Substitutions in a minibinder against a virulence factor domain

The target is a virulence factor domain-containing protein from Gammaproteobacteria, possibly just one domain of it: MAKVKIRYWKNIPVSVHVTGETDKANVQLPKIYMVTVDAVATKTGLTGAGDYVAGFRAESIERDGEAQAIASAVIDELKEKYPPTWLREQRMLAGISAEIESRIEAESQ

The starting binder is an 83-residue minibinder: NPNRKLVRREELEVEDEEGRTQEIIAVLERDLDTGLYVVSMSFADKPEPAFQVTVEESDADFFFEMAKKGFINDALDYIAANA

Predicted structure:
């Protein structure tokens, strides 16, 4: 039984770390996931070390098998659940939220 | 803290688009009392770390890199504020 740690920045997955009884694997999602994190962080002003680091969280699950095979399978599941179209949506939503906040700030003046 | 072991130290020079620079120091230490790891980011001209977080061993390398990445942006802001 291996412990699987999935790292997210807010809701965007970025890496998978698997700790088995005799083996380990640490695998990154495709580059577009971290590129999306950085784009969202920039649009929402969360780019300094404090705010950026605070966005990271993890979820743990358990799986049977070899660590590298588990990591590959979990990566494939995450790519299916969070496809490129969903990543684009996250970037667009971050831009819209920033515009709304700017409008609220201007109306309070 | 006297009971910490240095694991990793990097000195970086951050340069903005106008050629102005700021040196930053990134440090990863292991706290021998707790077994936890401390990530610290400092401006070289300041005595105290500007950012610090304590993490588990499995997270140490990851958060060292992420904090460093974010702190480069803090350094760009620091340069701009002092211009």
């Amino acid at each position: 039984m291996a412990k699987v740690k999935i790292r997210y920045w807010k809701n965007i997955p970025v890496s998978v770390h698997v700790t088995g009884e005799t083996d380990k694997a640490n695998v990154q999602l495709p580059k577009i996931y971290m590129v999306t994190v950085d784009a969202v962080a920039t649009k929402t002003g969360l780019t300094g070390a404090g705010d950026y680091v605070a966005g990271f969280r993890a979820e743990s699950i358990e799986r049977d098998g070899e660590a590298q095979a588990i990591a590959s399978a979990v990566i494939d599941e995450l790519k299916e659940k969070y496809p490129p179209t969903w990543l684009r949506e996250q970037r667009m939503l971050a831009g819209i939220s920033a515009e709304i906040e700017s409008r609220i700030e201007a109306e309070s003046q | 803290n006297p009971n910490r072991k240095l694991v990793r130290r990097e000195e970086l020079e951050v340069e903005d688009e106008e050629g102005r620079t700021q040196e930053i120091i990134a440090v990863l230490e292991r706290d021998l009392d707790t077994g936890l790891y401390v990530v610290s980011m400092s401006f070289a001209d300041k005595p105290e770390p500007a950012f610090q977080v304590t993490v588990e061993e499995s997270d140490a390398d990851f958060f060292f890199e992420m904090a460093k990445k974010g702190f480069i942006n803090d350094a760009l802001d620091y340069i701009a504020a002092n211009a």

The site on the target combines helical residues (Met34, Asp38, Ala49, Gly50, Tyr52, Val53), strand residues (including Lys5, Arg7, Val14 and Phe56) and a loop holding Thr47 and Gly48. The binder meets it mainly with its first helix. At one end, binder Ser58 and Asp59 make polar contacts with target Lys5 and Arg7. In the middle, binder Phe62, Phe63 and Met66 gather around target Phe56. Further along, binder Lys69 pairs with target Asp38, while binder Gly70, Phe71, Asn73 and Asp74 meet the target from Thr47 to Ala49.

All structures here are computed, and every change in binding comes from prediction, not experiment. Each design is built on the best one so far, called the template, and compared with it. Substitutions are always in the binder.

What happens when Phe62, in the interface helix, changes to Tyr?

Result: Predicted affinity is much lower. The ring still lies against target Arg7 and Phe56 and also reaches Val14, but the binder shifts. Binder Ser58 loses its backbone hydrogen bond to target Arg7, and binder Phe63 leaves target Phe56. The added hydroxyl may be hard to accommodate here.

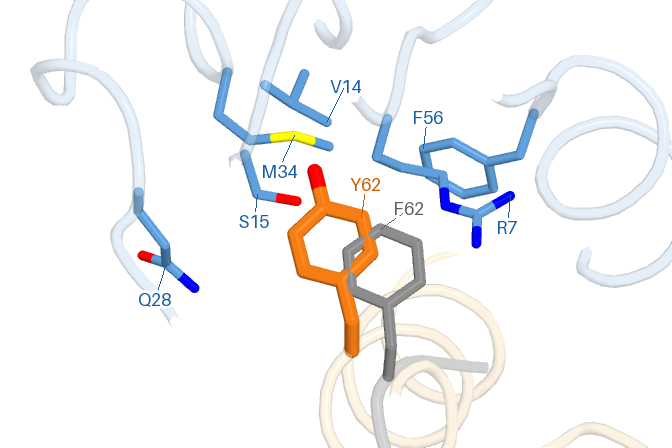
Phe62 to Tyr, with the old side chain in gray, the new one in orange, and target residues including Arg7, Val14 and Phe56 in blue. These views use one predicted model apiece and draw its polar contacts as dashes; the text counts only contacts that most of the models share.

What if Phe62 to Tyr comes with Met66 to Ser, one helical turn away?

Result: Predicted affinity falls sharply. Tyr62 trades target Arg7 for Val14, and Ser66 stays against target Tyr52 and Phe56, though serine offers far less nonpolar surface. Binder Glu56 gains a salt bridge to target Lys5, but backbone hydrogen bonds to target Arg7 and Ala49 disappear. The serine's own share is unclear.

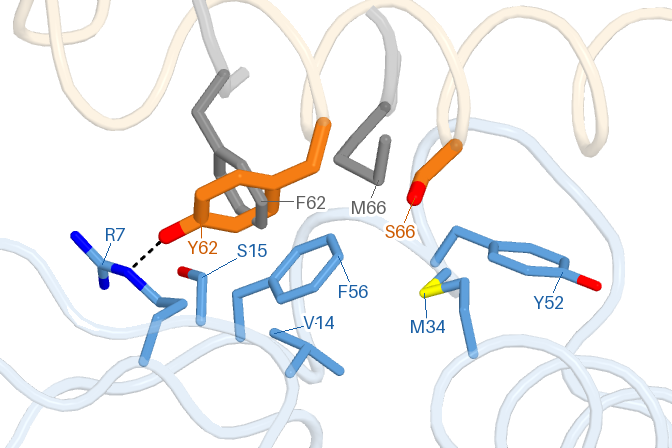
Phe62 to Tyr and Met66 to Ser, near target Arg7, Val14, Tyr52 and Phe56.

How do the helix substitutions Phe63 to Leu and Asp74 to Trp fare together?

Result: The predicted effect is strongly negative. In the template, Phe63 rests on target Val53 and Phe56, while Asp74 touches target Gly48 and hydrogen bonds to the Ala49 backbone. The new design cannot be placed reliably. Bulky tryptophan may suit that polar contact poorly, but either substitution could be responsible.

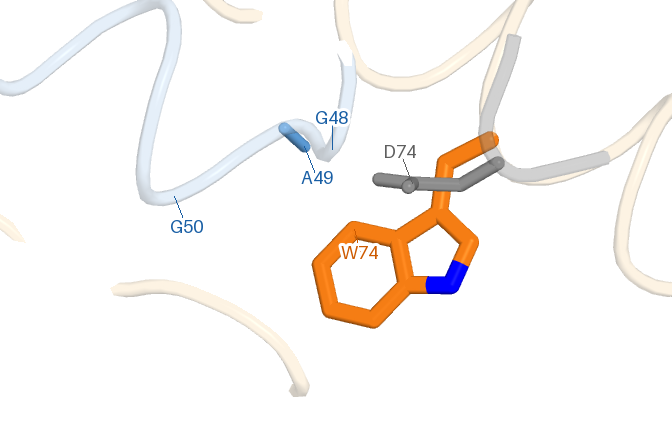
Asp74 to Trp, beside target Gly48, Ala49 and Gly50.

What does Glu17 to Asp do in a binder loop?

Result: Predicted affinity drops steeply. Glu17 has no consistent contact with the target, and aspartate keeps its charge, yet the design has no dependable bound position. The contacts do not explain this.

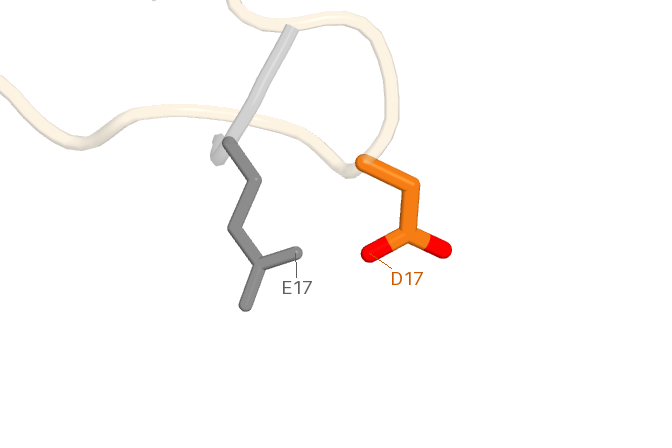
Glu17 to Asp, overlaid on the template's pose, with no target residue near enough to draw.

What about Phe51 to Tyr, on the binder's fourth strand?

Result: Predicted affinity rises, and this design becomes the template. Both rings cover target Ala49, Gly50 and Val53, small residues that leave room for a flat aromatic group. The hydroxyl has no evident partner on the target, but binder Met66 now reaches target Met34, so a subtle change in seating may explain the gain.

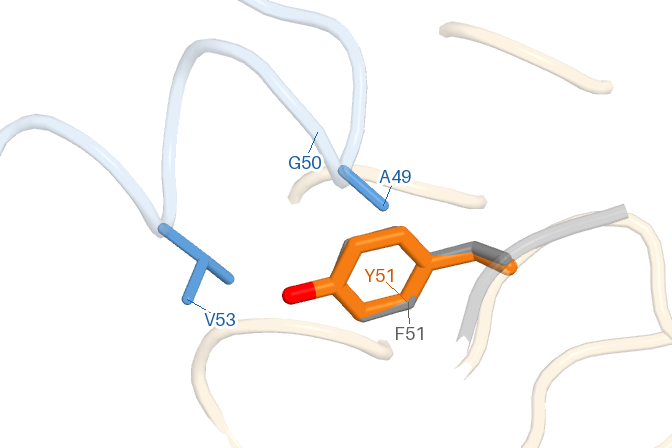
Phe51 to Tyr, beside target Ala49, Gly50 and Val53.

With Tyr51 in place, how does the helix take Asp59 to Thr and Gly70 to Gln?

Result: Predicted affinity is far lower, and no reliable complex emerges. Asp59 forms salt bridges with target Lys5 and Arg7, which neutral threonine cannot do. Gly70 makes a backbone-to-backbone hydrogen bond with target Ala49, a close approach that a side chain might obstruct. The two effects cannot be separated.

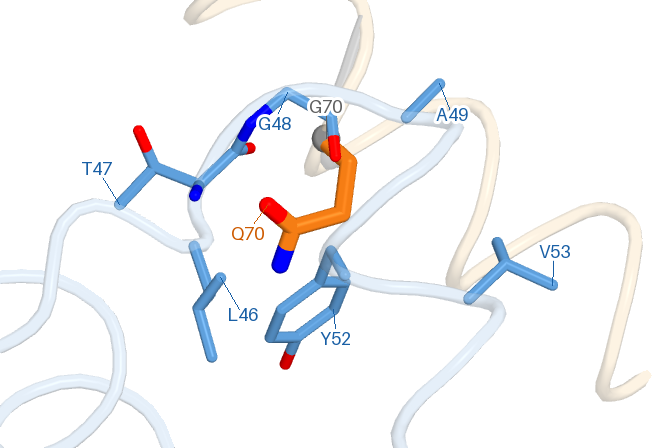
Gly70 to Gln, overlaid on the template's pose near target Gly48, Ala49 and Tyr52.

What comes of pairing Phe62 to Tyr with Asn73 to Leu?

Result: The predicted effect is large and negative, and the binder's placement is uncertain. In this template, Phe62 contacts target Arg7, Val14 and Phe56. Asn73, further along the helix, hydrogen bonds to the backbone of target Thr47, which a leucine side chain cannot do. Since Tyr62 is costly alone, leucine's contribution is unknown.

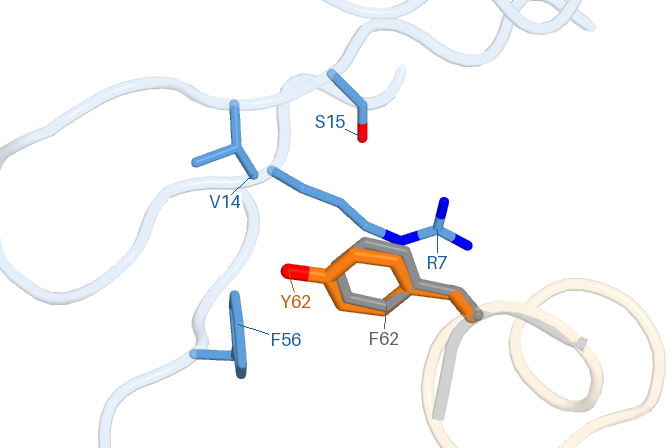
Phe62 to Tyr, overlaid on the template's pose near target Arg7, Val14 and Phe56.

How do Arg8 to Lys, on the first strand, and Met66 to Lys affect the design?

Result: Predicted affinity falls a long way. Position 8 has no lasting target contact in either form. Lys66 keeps target Tyr52 and Phe56 but loses Met34, and binder Lys69 loses the hydrogen bond it makes to target Tyr52 in the template. A charge in this nonpolar patch is the likelier cause.

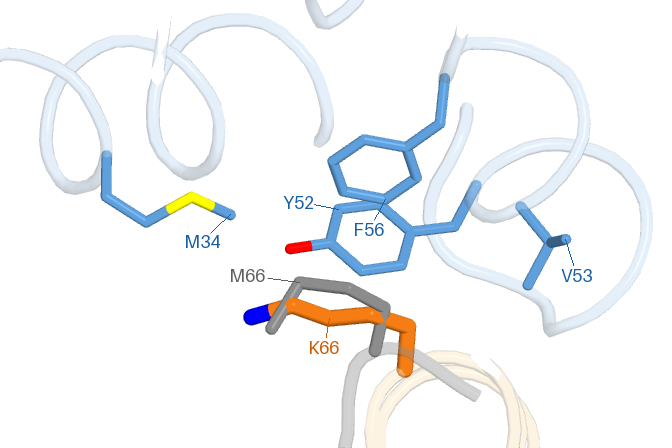
Met66 to Lys, among target Met34, Tyr52, Val53 and Phe56.

What if Tyr51 returns to Phe while Met66 changes to Arg?

Result: This design has much lower predicted affinity. Both positions keep their target neighbours, but binder Lys69 parts from target Tyr52, and binder Ser58 loses its backbone hydrogen bond to target Arg7. Giving up Tyr51 probably costs something, and the charge at 66 may add to it.

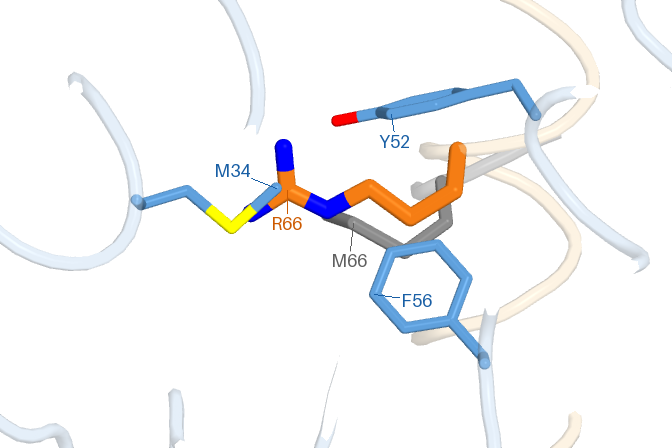
Met66 to Arg, among target Met34, Tyr52 and Phe56.

What follows from the adjacent substitutions Met66 to Leu and Ala67 to Gly?

Result: There is a large fall in predicted affinity. Shorter, branched Leu66 touches target Tyr52 and Val53 but misses Met34 and Phe56. Binder Lys69 gains packing against target Met34 and Asp38 but loses its hydrogen bond to Tyr52. Position 67 only grazes the target either way, though glycine could also destabilize the helix.

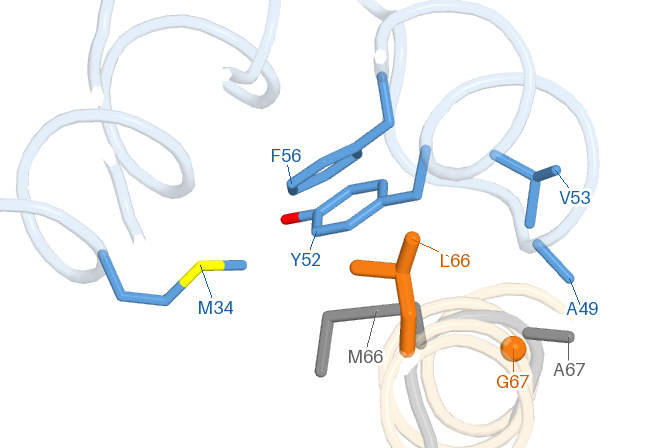
Met66 to Leu and Ala67 to Gly, near target Met34, Ala49, Tyr52, Val53 and Phe56.

How does Met66 to Trp fare alone?

Result: Predicted affinity is far lower. Tryptophan keeps target Met34, Tyr52 and Phe56 and adds Val37, but the hydrogen bond from binder Lys69 to target Tyr52 is lost again. The rigid ring may disturb a space that flexible methionine fits, despite touching more of the target.

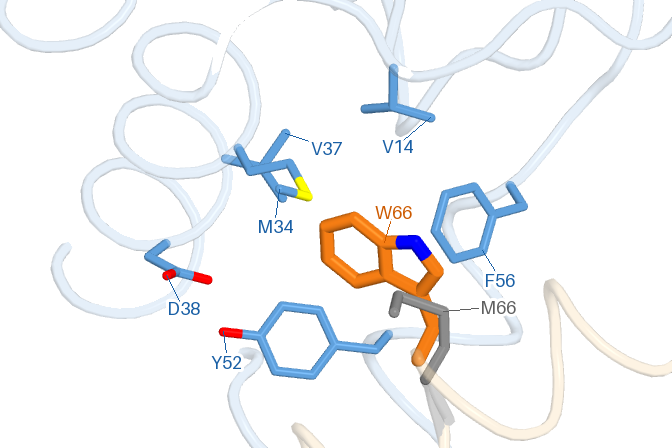
Met66 to Trp, with target residues including Met34, Val37, Tyr52 and Phe56.

What do Asp59 to Lys and Gly70 to Leu do together?

Result: The predicted effect is heavily negative, and the binder finds no settled position. Lysine puts a positive charge where aspartate paired with target Lys5 and Arg7, so repulsion is plausible. Leucine adds bulk where the binder's backbone meets target Ala49. Again, either substitution could account for the loss.

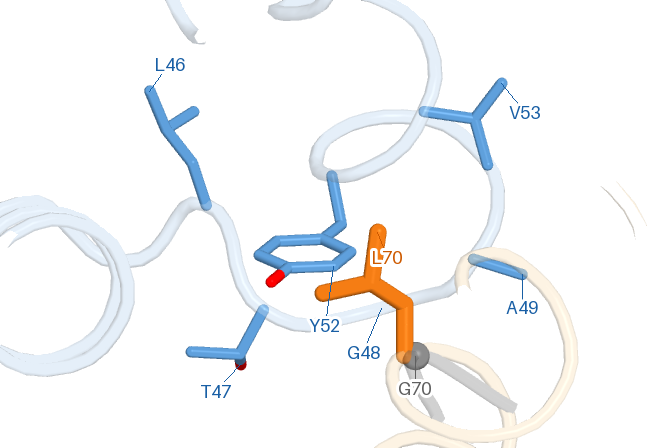
Gly70 to Leu, overlaid on the template's pose near target Gly48, Ala49 and Tyr52.

What is the effect of Phe63 to Met?

Result: Predicted affinity is about the same, and the template stays. Methionine lies against target Val53 and Phe56 as the ring does, suggesting that a sizeable nonpolar side chain can serve here without being aromatic.

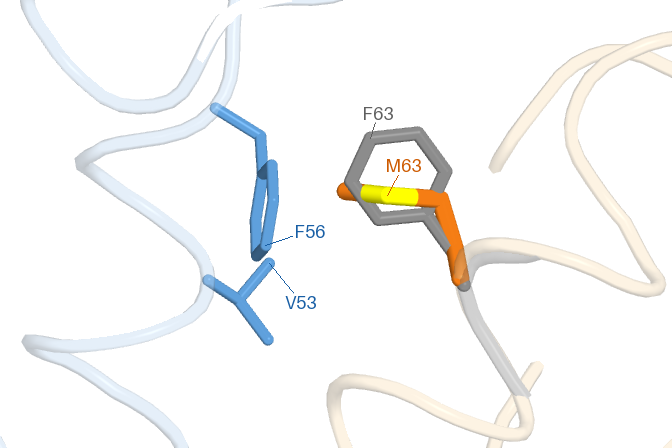
Phe63 to Met, beside target Val53 and Phe56.

What if Val53 to Ile, on the binder's fourth strand, accompanies Phe63 to Tyr?

Result: Predicted affinity is higher, and both substitutions join Tyr51 in the template. Binder Val53 has no persistent target contact, whereas the larger Ile53 just brushes the target's own Val53. Tyr63 keeps the ring's contacts with target Val53 and Phe56. The pair may fill this region more snugly, but the contacts change little, and neither substitution can be credited alone.

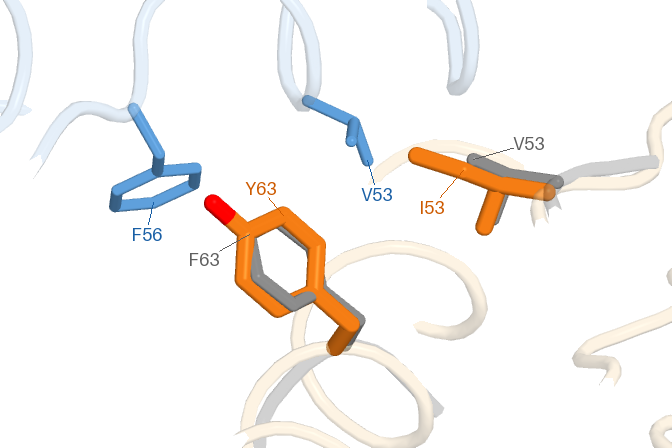
Phe63 to Tyr and Val53 to Ile in the binder, beside target Val53 and Phe56.

How does this template respond to Tyr51 to Ile with Tyr63 to Met?

Result: Predicted affinity falls. Ile51 keeps target Ala49 but no longer covers Gly50 and Val53, while Met63 retains target Val53 and Phe56. Binder Gly70 also loses its backbone hydrogen bond to target Ala49. The missing ring at 51 is a plausible cause, though replacing Tyr63 may contribute.

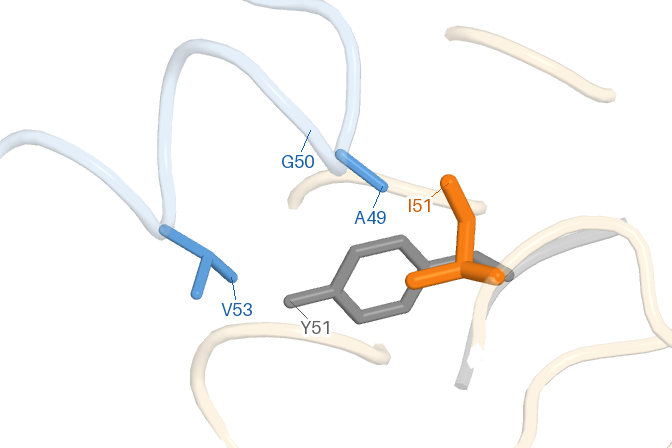
Tyr51 to Ile, beside target Ala49, Gly50 and Val53.

What happens with Tyr63 to Gly and Asp74 to Asn?

Result: Predicted affinity is much lower. With no side chain, Gly63 gives up the packing against target Val53 and Phe56. Asn74 still touches target Gly48 and hydrogen bonds to the Ala49 backbone. That points toward position 63, although the lost charge at 74 could matter too.

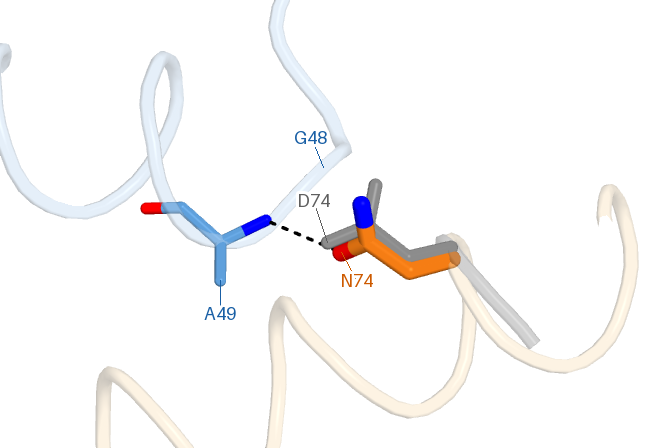
Asp74 to Asn, beside target Gly48 and Ala49.

What about Lys69 to Arg in the interface helix?

Result: Predicted affinity is essentially unchanged, and the template keeps lysine. Arginine preserves the salt bridge to target Asp38 and both the hydrogen bond and the packing with Tyr52. It also reaches target Met34, with no evident benefit. Either long, positive side chain seems to suit this spot.

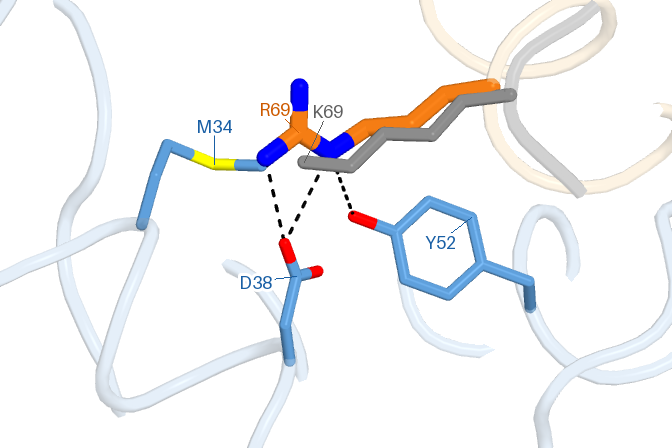
Lys69 to Arg, among target Met34, Asp38 and Tyr52.

How does Phe62 to Ile compare with the template?

Result: The predicted effect is negative. Isoleucine keeps target Arg7 and Phe56 but loses Val14. Binder Met66 and Lys69 gain some packing, yet three hydrogen bonds go: binder Ser58 to target Arg7, binder Gly70 to target Ala49, and binder Asn73 to target Thr47. The shape of the phenyl ring may help seat the whole helix.

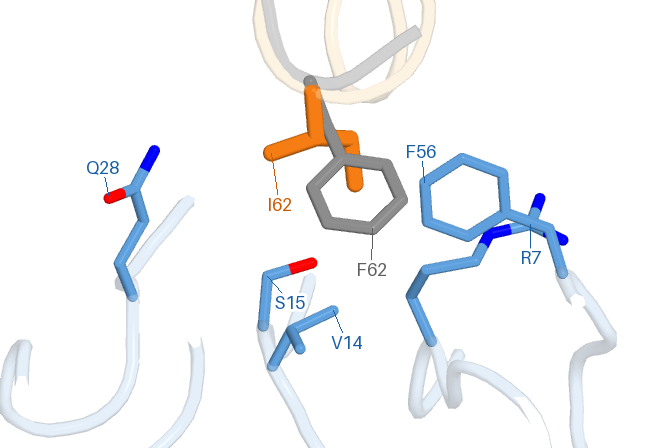
Phe62 to Ile, with the template overlaid on the new pose, near target Arg7, Val14 and Phe56.

The best design overall carries Phe51 to Tyr, Val53 to Ile and Phe63 to Tyr. Its predicted affinity is higher than that of the starting binder, and its interface is modelled with confidence. Its sequence is: NPNRKLVRREELEVEDEEGRTQEIIAVLERDLDTGLYVVSMSFADKPEPAYQITVEESDADFYFEMAKKGFINDALDYIAANA

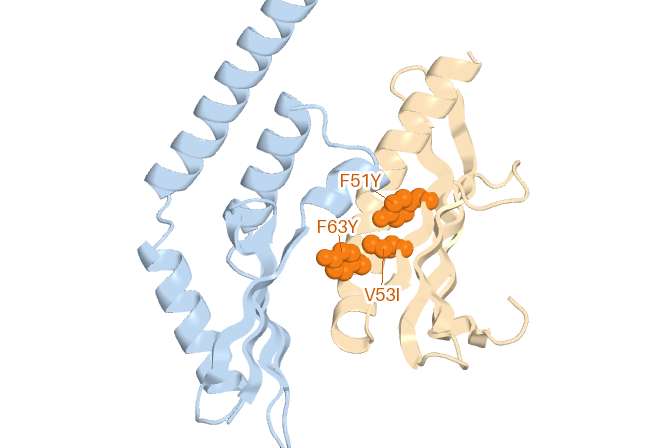
The whole final complex, with the target in pale blue, the binder in pale orange, and the substituted side chains Tyr51, Ile53 and Tyr63 as orange spheres.

For this target, the predictions favor a closely fitted nonpolar centre around target Tyr52, Val53 and Phe56. On the binder, that means phenylalanine at 62, flexible methionine at 66, and a large side chain at 63, where methionine matches phenylalanine and tyrosine does well alongside Ile53. At 51, tyrosine is the preferred cover for target Ala49, Gly50 and Val53.

Around that centre, the favored designs keep acidic Asp59 facing target Lys5 and Arg7, lysine or arginine at 69 facing target Asp38, and Gly70 close to target Ala49, with binder Ser58, Asn73 and Asp74 supplying hydrogen bonds. The evidence for 59, 70, 73 and 74 comes only from paired substitutions, and Ser58 is never varied. The predictions argue against tyrosine or isoleucine at 62 and tryptophan at 66 and, less directly, against a positive charge at 59 or 66, glycine at 63 and bulk at 70. Extra packing does not appear to pay when it comes at the cost of the surrounding hydrogen bonds.